Designing a nanobody against ribonuclease VapC

The target is the ribonuclease VapC: MSAEFADTNVILYLLDNGPKADCAEEILGHRPRISVQVLNETLVNCRRKAGLSWEEAGAFLEGVRALCPVESLTIQTHDVGRALAERYGFSIYDSIIVASALVAGCTTLWSEDMQDGLLVEGQLRIVNPFA

The starting nanobody is: QVQLVESGGALVQPGGSLRLSCAASGFRSSGQLVSWYRQAPGKEREWVAAIISAIGFASYEDSVKGRFTISRDDARNTVYLQMNSLKPEDTAVYYCARVVFPGSDGERYWGQGTQVTVSS

Predicted starting complex, target first:
């Protein structure tokens, strides 16, 4: 099981037409784990921002799921996430992703949008791979 | 300057094969989702297949599964659609498409299309 977890922006950079797409490709080659929340946010971005059709968005999500093990959202994920939002000031959706990574036992969370280098709960290091 | 150019369309007999090419310039050679669409006369453009080459995943519309294969040559920045066991209902103009996402609304780029005609 991978000790790495990936945030939504890492997944979405596969659609980029620049060097961040190369970086995202390398990280996903590690087969990091992702939350169901990442799948949901990816779908929203694929449909609303990237303009992918339902078929294209579905194909993209199938590909991501084939590569990355997916962690379910549970009551535990919610409870941990809510506590993290209060403690660290994350948005609720970011907190759910961080909580999913913590509950999965991961030690690295790849993300552009959170504080690079932050060590969450003494366990999970947030790393911006695009810095 | 971003450009997609399809080629390989032809007239073929039922049961025949064709390979379509989508050559790209100004795009990354890997990592993006590339789709094939087709449009028969008087019909709406419909999705046929997609490939996410960076993660080695291809997906197909049900009616072409097992007959069509999408693939990529990164060195040539070209995506292929191998079409086998062609049927008259495969007759259409075939388009490749990509989306450049970092734009605020996602710009979709199409090629000019290549005509495939399956007729005896």
């Amino acid at each position: 099981m991978s000790a790495e977890f990936a945030d939504t922006n890492v997944i979405l950079y596969l659609l980029d037409n620049g060097p961040k797409a190369d970086c995202a490709e390398e990280i996903l080659g590690h087969r990091p784990r992702i939350s169901v929340q990442v799948l949901n946010e990816t779908l929203v971005n694929c449909r609303r921002k990237a303009g992918l059709s339902w078929e294209e968005a579905g194909a993209f999500l199938e590909g991501v799921r084939a590569l990355c093990p997916v962690e379910s959202l549970t009551i535990q994920t919610h409870d941990v996430g809510r506590a993290l939002a209060e403690r660290y000031g994350f948005s609720i959706y970011d907190s759910i992703i961080v909580a999913s990574a913590l509950v999965a036992g991961c030690t690295t969370l790849w993300s552009e949008d959170m504080q690079d280098g932050l060590l969450v709960e003494g366990q999970l290091r947030i790393v911006n791979p695009f810095a | 300057q971003v450009q997609l150019v399809e080629s390989g369309g032809a007239l073929v007999q039922p049961g025949g094969s064709l390979r379509l090419s989508c050559a790209a310039s100004g795009f990354r050679s890997s990592g993006q989702l590339v789709s094939w669409y087709r449009q028969a006369p008087g019909k709406e453009r419909e999705w046929v297949a997609a490939i996410i080459s960076a993660i080695g995943f291809a997906s197909y519309e049900d009616s072409v599964k097992g007959r069509f294969t999408i693939s990529r040559d990164d060195a040539r920045n070209t995506v292929y659609l191998q079409m086998n066991s062609l049927k008259p209902e495969d007759t259409a103009v075939y388009y490749c498409a990509r989306v450049v996402f970092p734009g605020s609304d996602g710009e979709r780029y199409w090629g000019q299309g290549t005509q495939v005609t399956v007729s005896s």

Residues are numbered sequentially along each chain, and those belonging to VapC are marked "target". Every structure and effect on binding here is a computational judgment, not a measurement.

The nanobody lies across a largely helical surface. CDR1 reaches the loop around target N17, CDR2 covers target F60, G63, A66 and L67, and CDR3 rests against target L15, K49 and A50. Binder S35, Y37 and R108 converge on target E56.

1. The first mutant is L33V/F57R. L33 touches target E56 and F60, while F57 lies on target E62, G63 and A66. The predicted effect is a far looser hold. V33 keeps its partners, but R57 loses target E62. A flat ring probably covers this glycine and alanine patch better than a flexible, charged chain, though valine may also contribute to the loss.

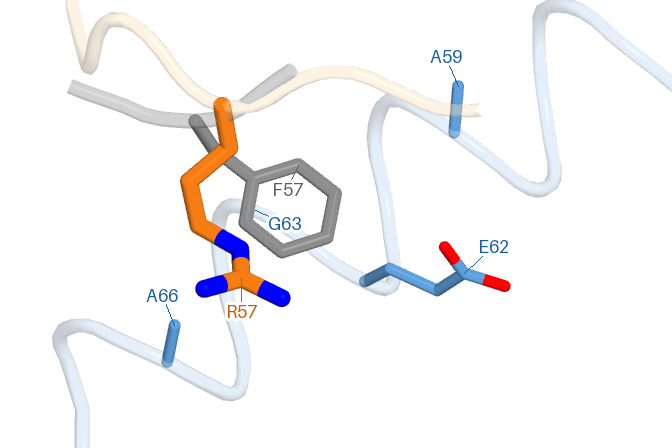
F57R near target E62, G63 and A66, with the old side chain gray, the new one orange and target residues blue. These views use one predicted model apiece and draw its polar contacts as dashes; the text goes by what most predictions agree on, which may be fewer bonds.

2. In R28Y/G31L, the original arginine contacts target N17 and G18 and pairs with target D22, while the glycine grazes target L14 and L15. Under these changes, predicted affinity holds steady. Y28 hydrogen-bonds to target D22 and reaches target P19, perhaps offsetting the lost salt bridge. L31 finds no lasting partner.

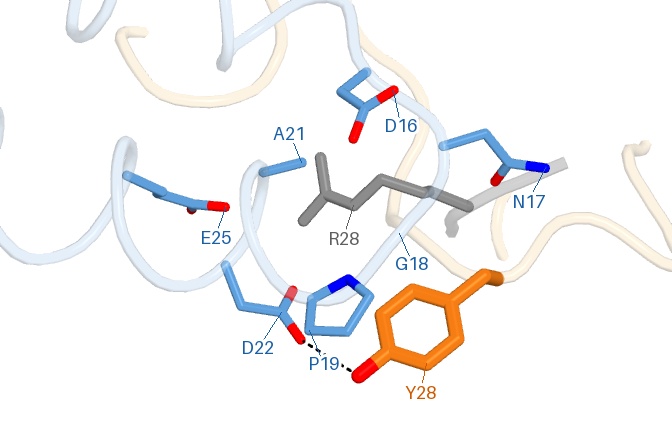
R28Y beside target N17, P19 and D22.

3. S30R/Q32K replaces residues that hydrogen-bond to target E25 and N17, respectively. Afterward, the binder is predicted to hold more tightly. R30 makes little contact, but K32 lies along target L15 and N17, bonds to the backbone of target D16 and forms a salt bridge with target E25. Added positive charge plausibly suits this acidic region, although neither change is tested alone. This mutant becomes the parent sequence.

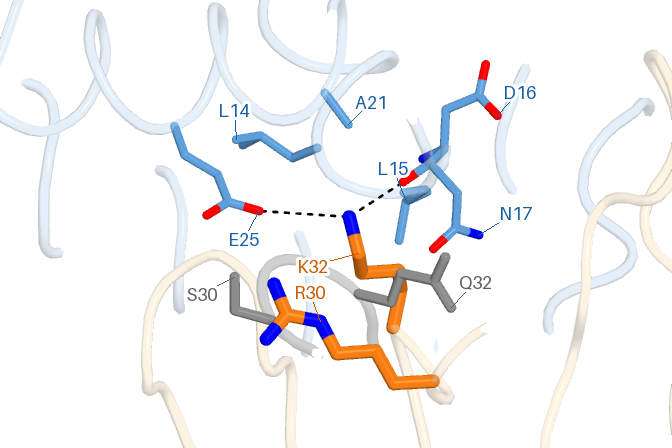
Q32K and S30R near target L15, D16, N17 and E25.

4. I52L/F101W alters an isoleucine touching target A59 and F60 and a phenylalanine touching target L15 and A50. This variant is a weaker predicted binder than the parent sequence. W101 adds target K49 and a backbone hydrogen bond to target N17, while the new leucine loses target A59. Its different branching may fit less well, but the contacts do not settle the cause.

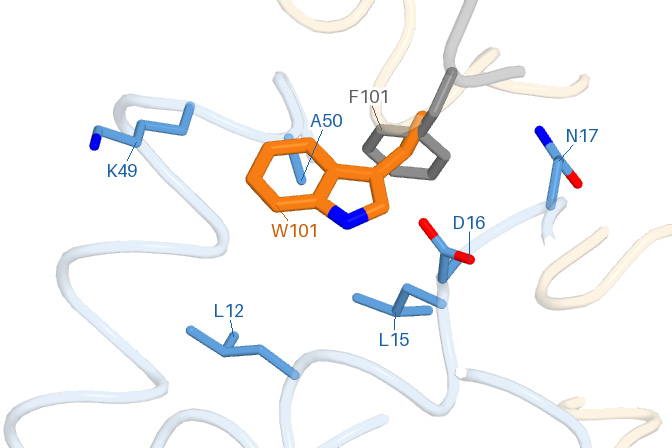
F101W among target L15, N17, K49 and A50.

5. A54G/F101W/R108N changes F101 together with A54, which touches target L14 and E25, and R108, which bonds to the backbone of target G51 and pairs with target E56. With these changes, the modelled hold loosens. W101 gains no partners, while G54 and N108 almost lose contact, probably because they are too short.

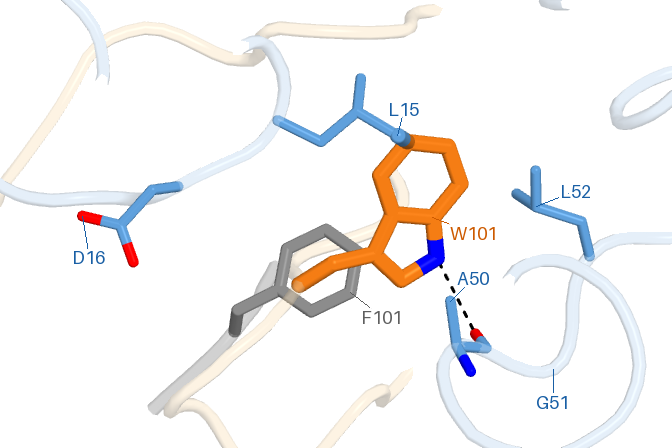
F101W beside target L15 and A50.

6. In S104V/G106L/R108I, R108 changes alongside S104, which grazes target K49, and G106, which shares a backbone hydrogen bond with it. In summary, the prediction is a setback. V104 bonds through its backbone to target R48, and both L106 and I108 reach target L52. The added nonpolar contact apparently fails to repay the lost salt bridge and hydrogen bonds.

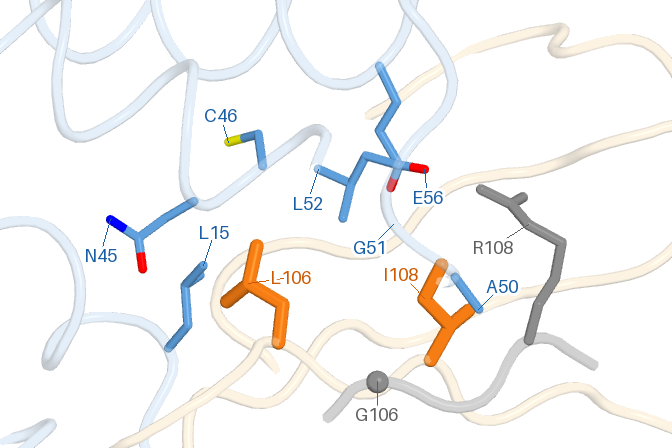
R108I and G106L near target N45, G51, L52 and E56.

7. Next comes F57R/V99W/S104Y. F57 covers the helix around target G63, V99 touches target L52, and S104 brushes target K49. The computed effect is a much looser hold. W99 hydrogen-bonds to target E56 and Y104 reaches target L12 and Y13, but R57 scarcely meets the helix. Losing the ring may outweigh these gains, or the added bulk may fit poorly.

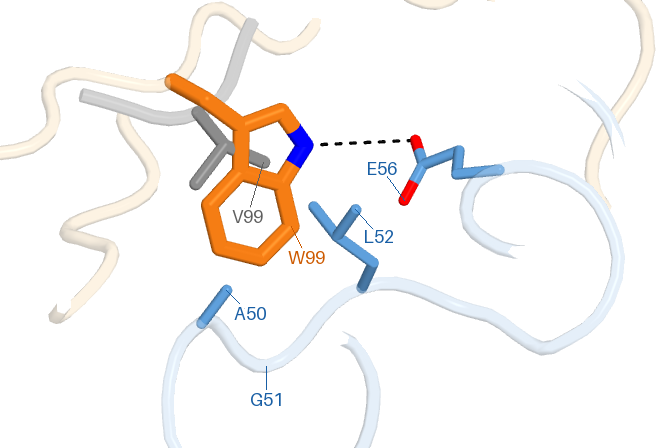
V99W against target A50, G51, L52 and E56.

8. S35R/A54P/F57D replaces a hydrogen-bond partner of target E56, the alanine beside target L14 and E25, and the ring over target G63. Under these changes, expected affinity falls sharply. The binder cannot be placed reliably, so contacts offer no explanation. In principle, proline could distort CDR2 and aspartate could repel target E62.

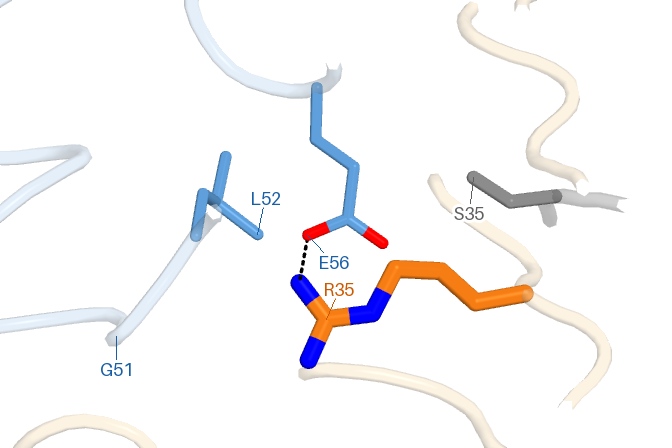
S35R with target G51, L52 and E56.

9. K32I/A54Y/R108N removes the salt-bridge partners of target E25 and E56, along with the alanine beside target L14. Afterward, the modelled binder holds far more loosely than the parent sequence. I32 touches target L14 and L15, Y54 meets target L67, and N108 only skims target A50. Losing both charge pairs is the likely cost.

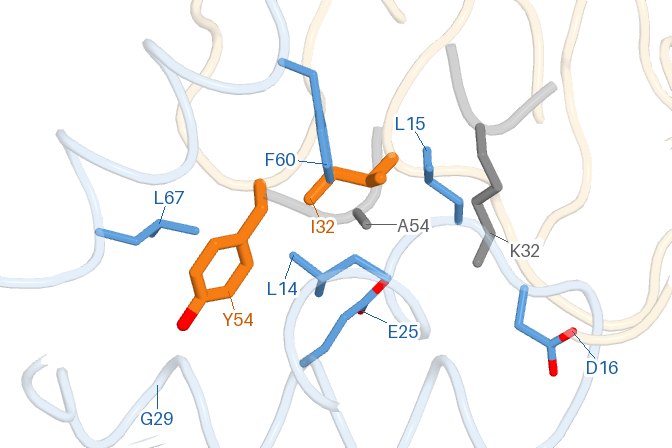
K32I and A54Y near target L14, L15, E25 and L67.

10. F57Q/F101I exchanges two rings, one on target E62, G63 and A66, the other on target L15 and A50. This variant is predicted to be a much weaker binder. I101 keeps its partners and adds a backbone hydrogen bond to target L15, while Q57 loses target E62. Either site may need a broad aromatic face.

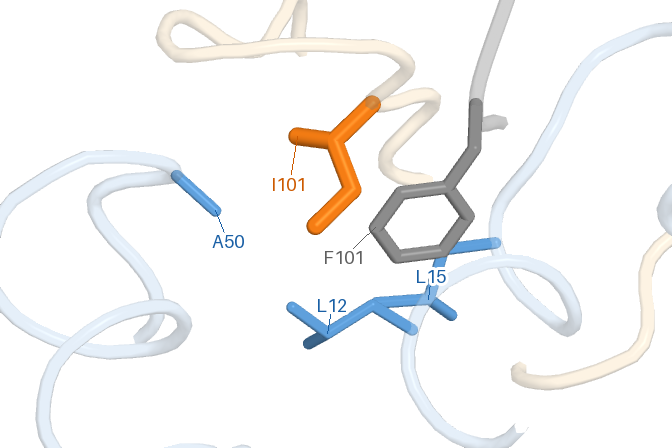
F101I near target L12, L15 and A50, with the old binder laid onto the new pose.

11. F57R/S59G replaces the ring over target G63 and a serine that touches target A59 and hydrogen-bonds to target E62. With this pair, the predicted hold loosens greatly. Neither new residue engages target E62, and G59 hardly reaches target A59, suggesting that CDR2 has lost part of its grip on the helix.

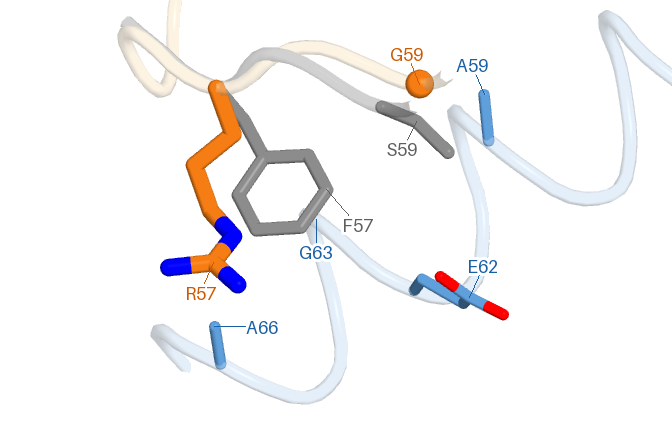
F57R and S59G along target A59, E62, G63 and A66.

12. L33I/R108H alters a leucine now touching target L15, L52 and E56, and the arginine linking target G51 and E56. Overall, the computed result is neutral. I33 trades target E56 for target F60, and H108 hydrogen-bonds to target E56. Keeping position 33 nonpolar and a polar link from position 108 seems sufficient.

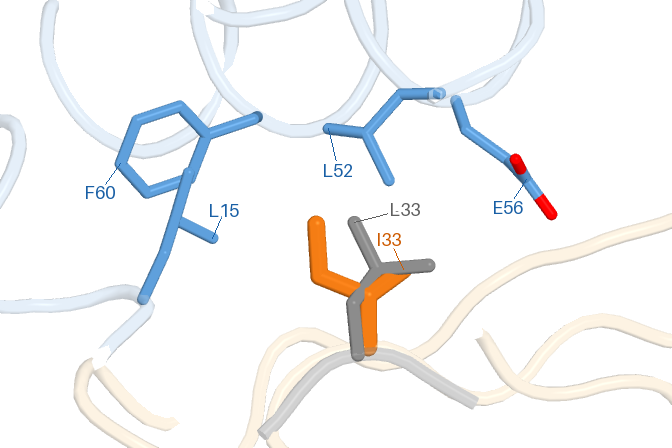
L33I among target L15, L52, E56 and F60.

13. The changes S29K/L33D/F57Y affect S29 on target N17, L33 on target L15, L52 and E56, and F57 over target G63. Their predicted effect is a far looser hold. Y57 keeps the ring's contacts and hydrogen-bonds to target E62, but K29 and D33 largely disengage. Aspartate is the main suspect, since it brings negative charge to a greasy site beside target E56.

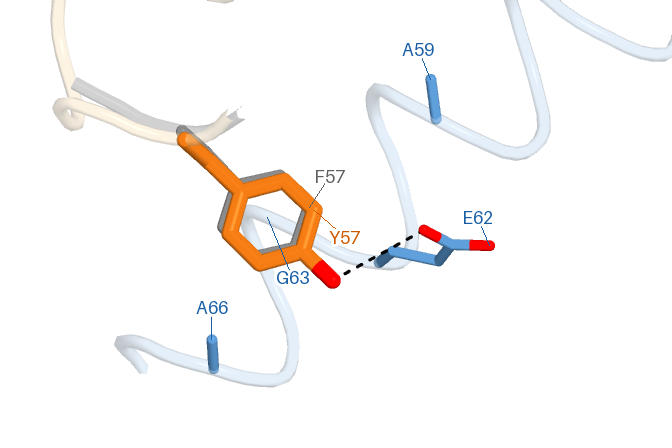
F57Y beside target E62, G63 and A66.

14. L33Q/A54R/I55F changes that same leucine, the alanine beside target L14 and E25, and an isoleucine touching target L14, G63 and L67. Under these changes, predicted affinity drops steeply. R54 pairs with target D22 and E25, but K32 loses its salt bridge. F55 shifts toward target L28, and Q33 gives up target L15 and L52. Competing charges and lost nonpolar contact could both contribute.

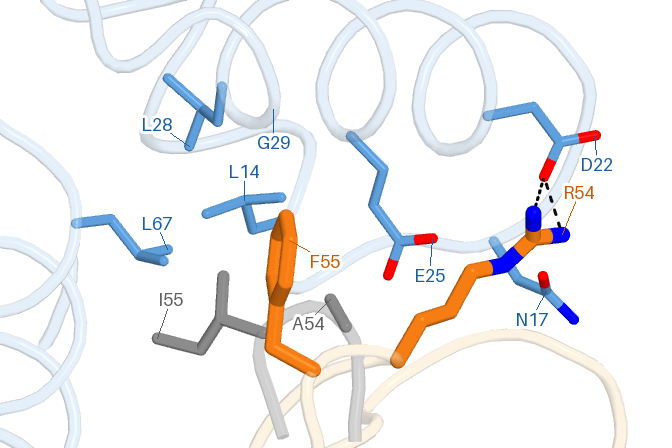
I55F and A54R near target D22, E25, L28 and L67.

15. R30K/R108L replaces one arginine that only brushes target N17 and another that bonds to target G51 and E56. Afterward, the binder is expected to hold far more loosely than the parent sequence. K30 has no stable partner, and L108 merely grazes target L52 and E56. Since R30 made little contact, the lost polar links at 108 are the likelier cause.

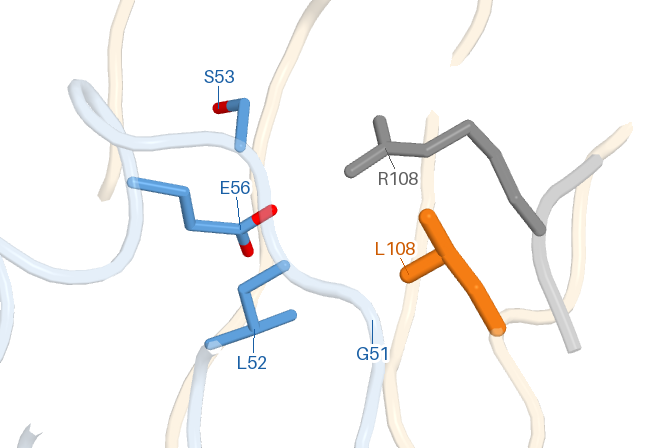
R108L near target G51, L52 and E56.

16. L33F/A54I/F101W enlarges L33 on target L15, L52 and E56, A54 on target L14 and E25, and F101 on target L15 and A50. This variant is a stronger predicted binder and becomes the parent sequence. F33 reaches target A59 and F60, and I54 adds target L28 and L67. W101 meets target L12, N45, K49 and A50, with backbone hydrogen bonds to target L15 and D16. Fuller nonpolar packing probably helps, but F101W also appears in two weaker mutants, so any benefit from it may depend on the accompanying changes.

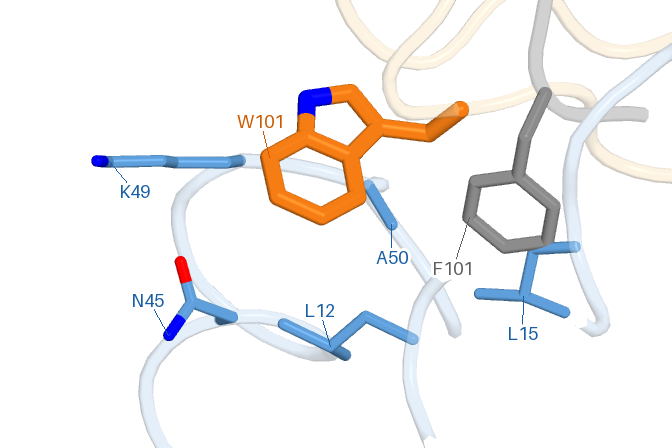
F101W among target L12, L15, N45, K49 and A50, with the old binder laid onto the new pose.

The best design carries S30R/Q32K/L33F/A54I/F101W. Its interface is modelled with confidence, and it is predicted to bind far better than the starting nanobody.

Its sequence is: QVQLVESGGALVQPGGSLRLSCAASGFRSRGKFVSWYRQAPGKEREWVAAIISIIGFASYEDSVKGRFTISRDDARNTVYLQMNSLKPEDTAVYYCARVVWPGSDGERYWGQGTQVTVSS

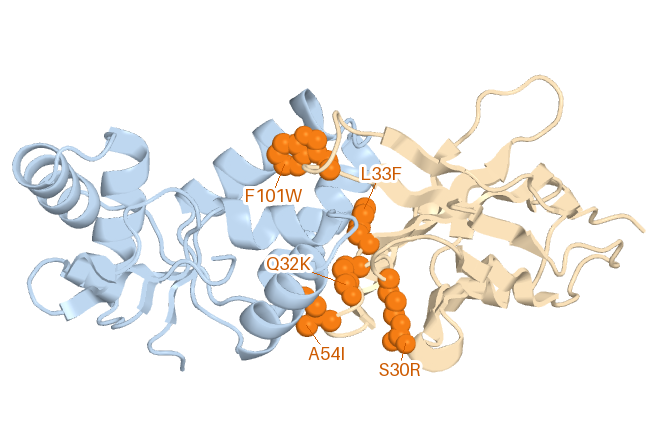
The final complex, with the target pale blue, the binder pale orange and side chains that differ from the start as orange spheres.

Against VapC, the predictions favor broad nonpolar contact together with polar partners for the target's acids. Because the changes come in groups, each positional preference is an inference. The favored packing comes from phenylalanine at 57 over target G63 and A66, a hydrophobic residue at 33, isoleucines at 52, 54 and 55, and an aromatic ring at 101, with F33, I54 and W101 doing well together. The favored polar contacts are K32 near target D22 and E25, S59 beside target E62, and S35, Y37 and R108 around target E56, with histidine apparently tolerated at 108.

The predictions disfavor replacing the ring at 57 with a polar or charged chain, putting aspartate or glutamine at 33, and giving 108 a side chain that cannot bond to target E56. Extra contacts elsewhere do not make up for those losses in these mutants.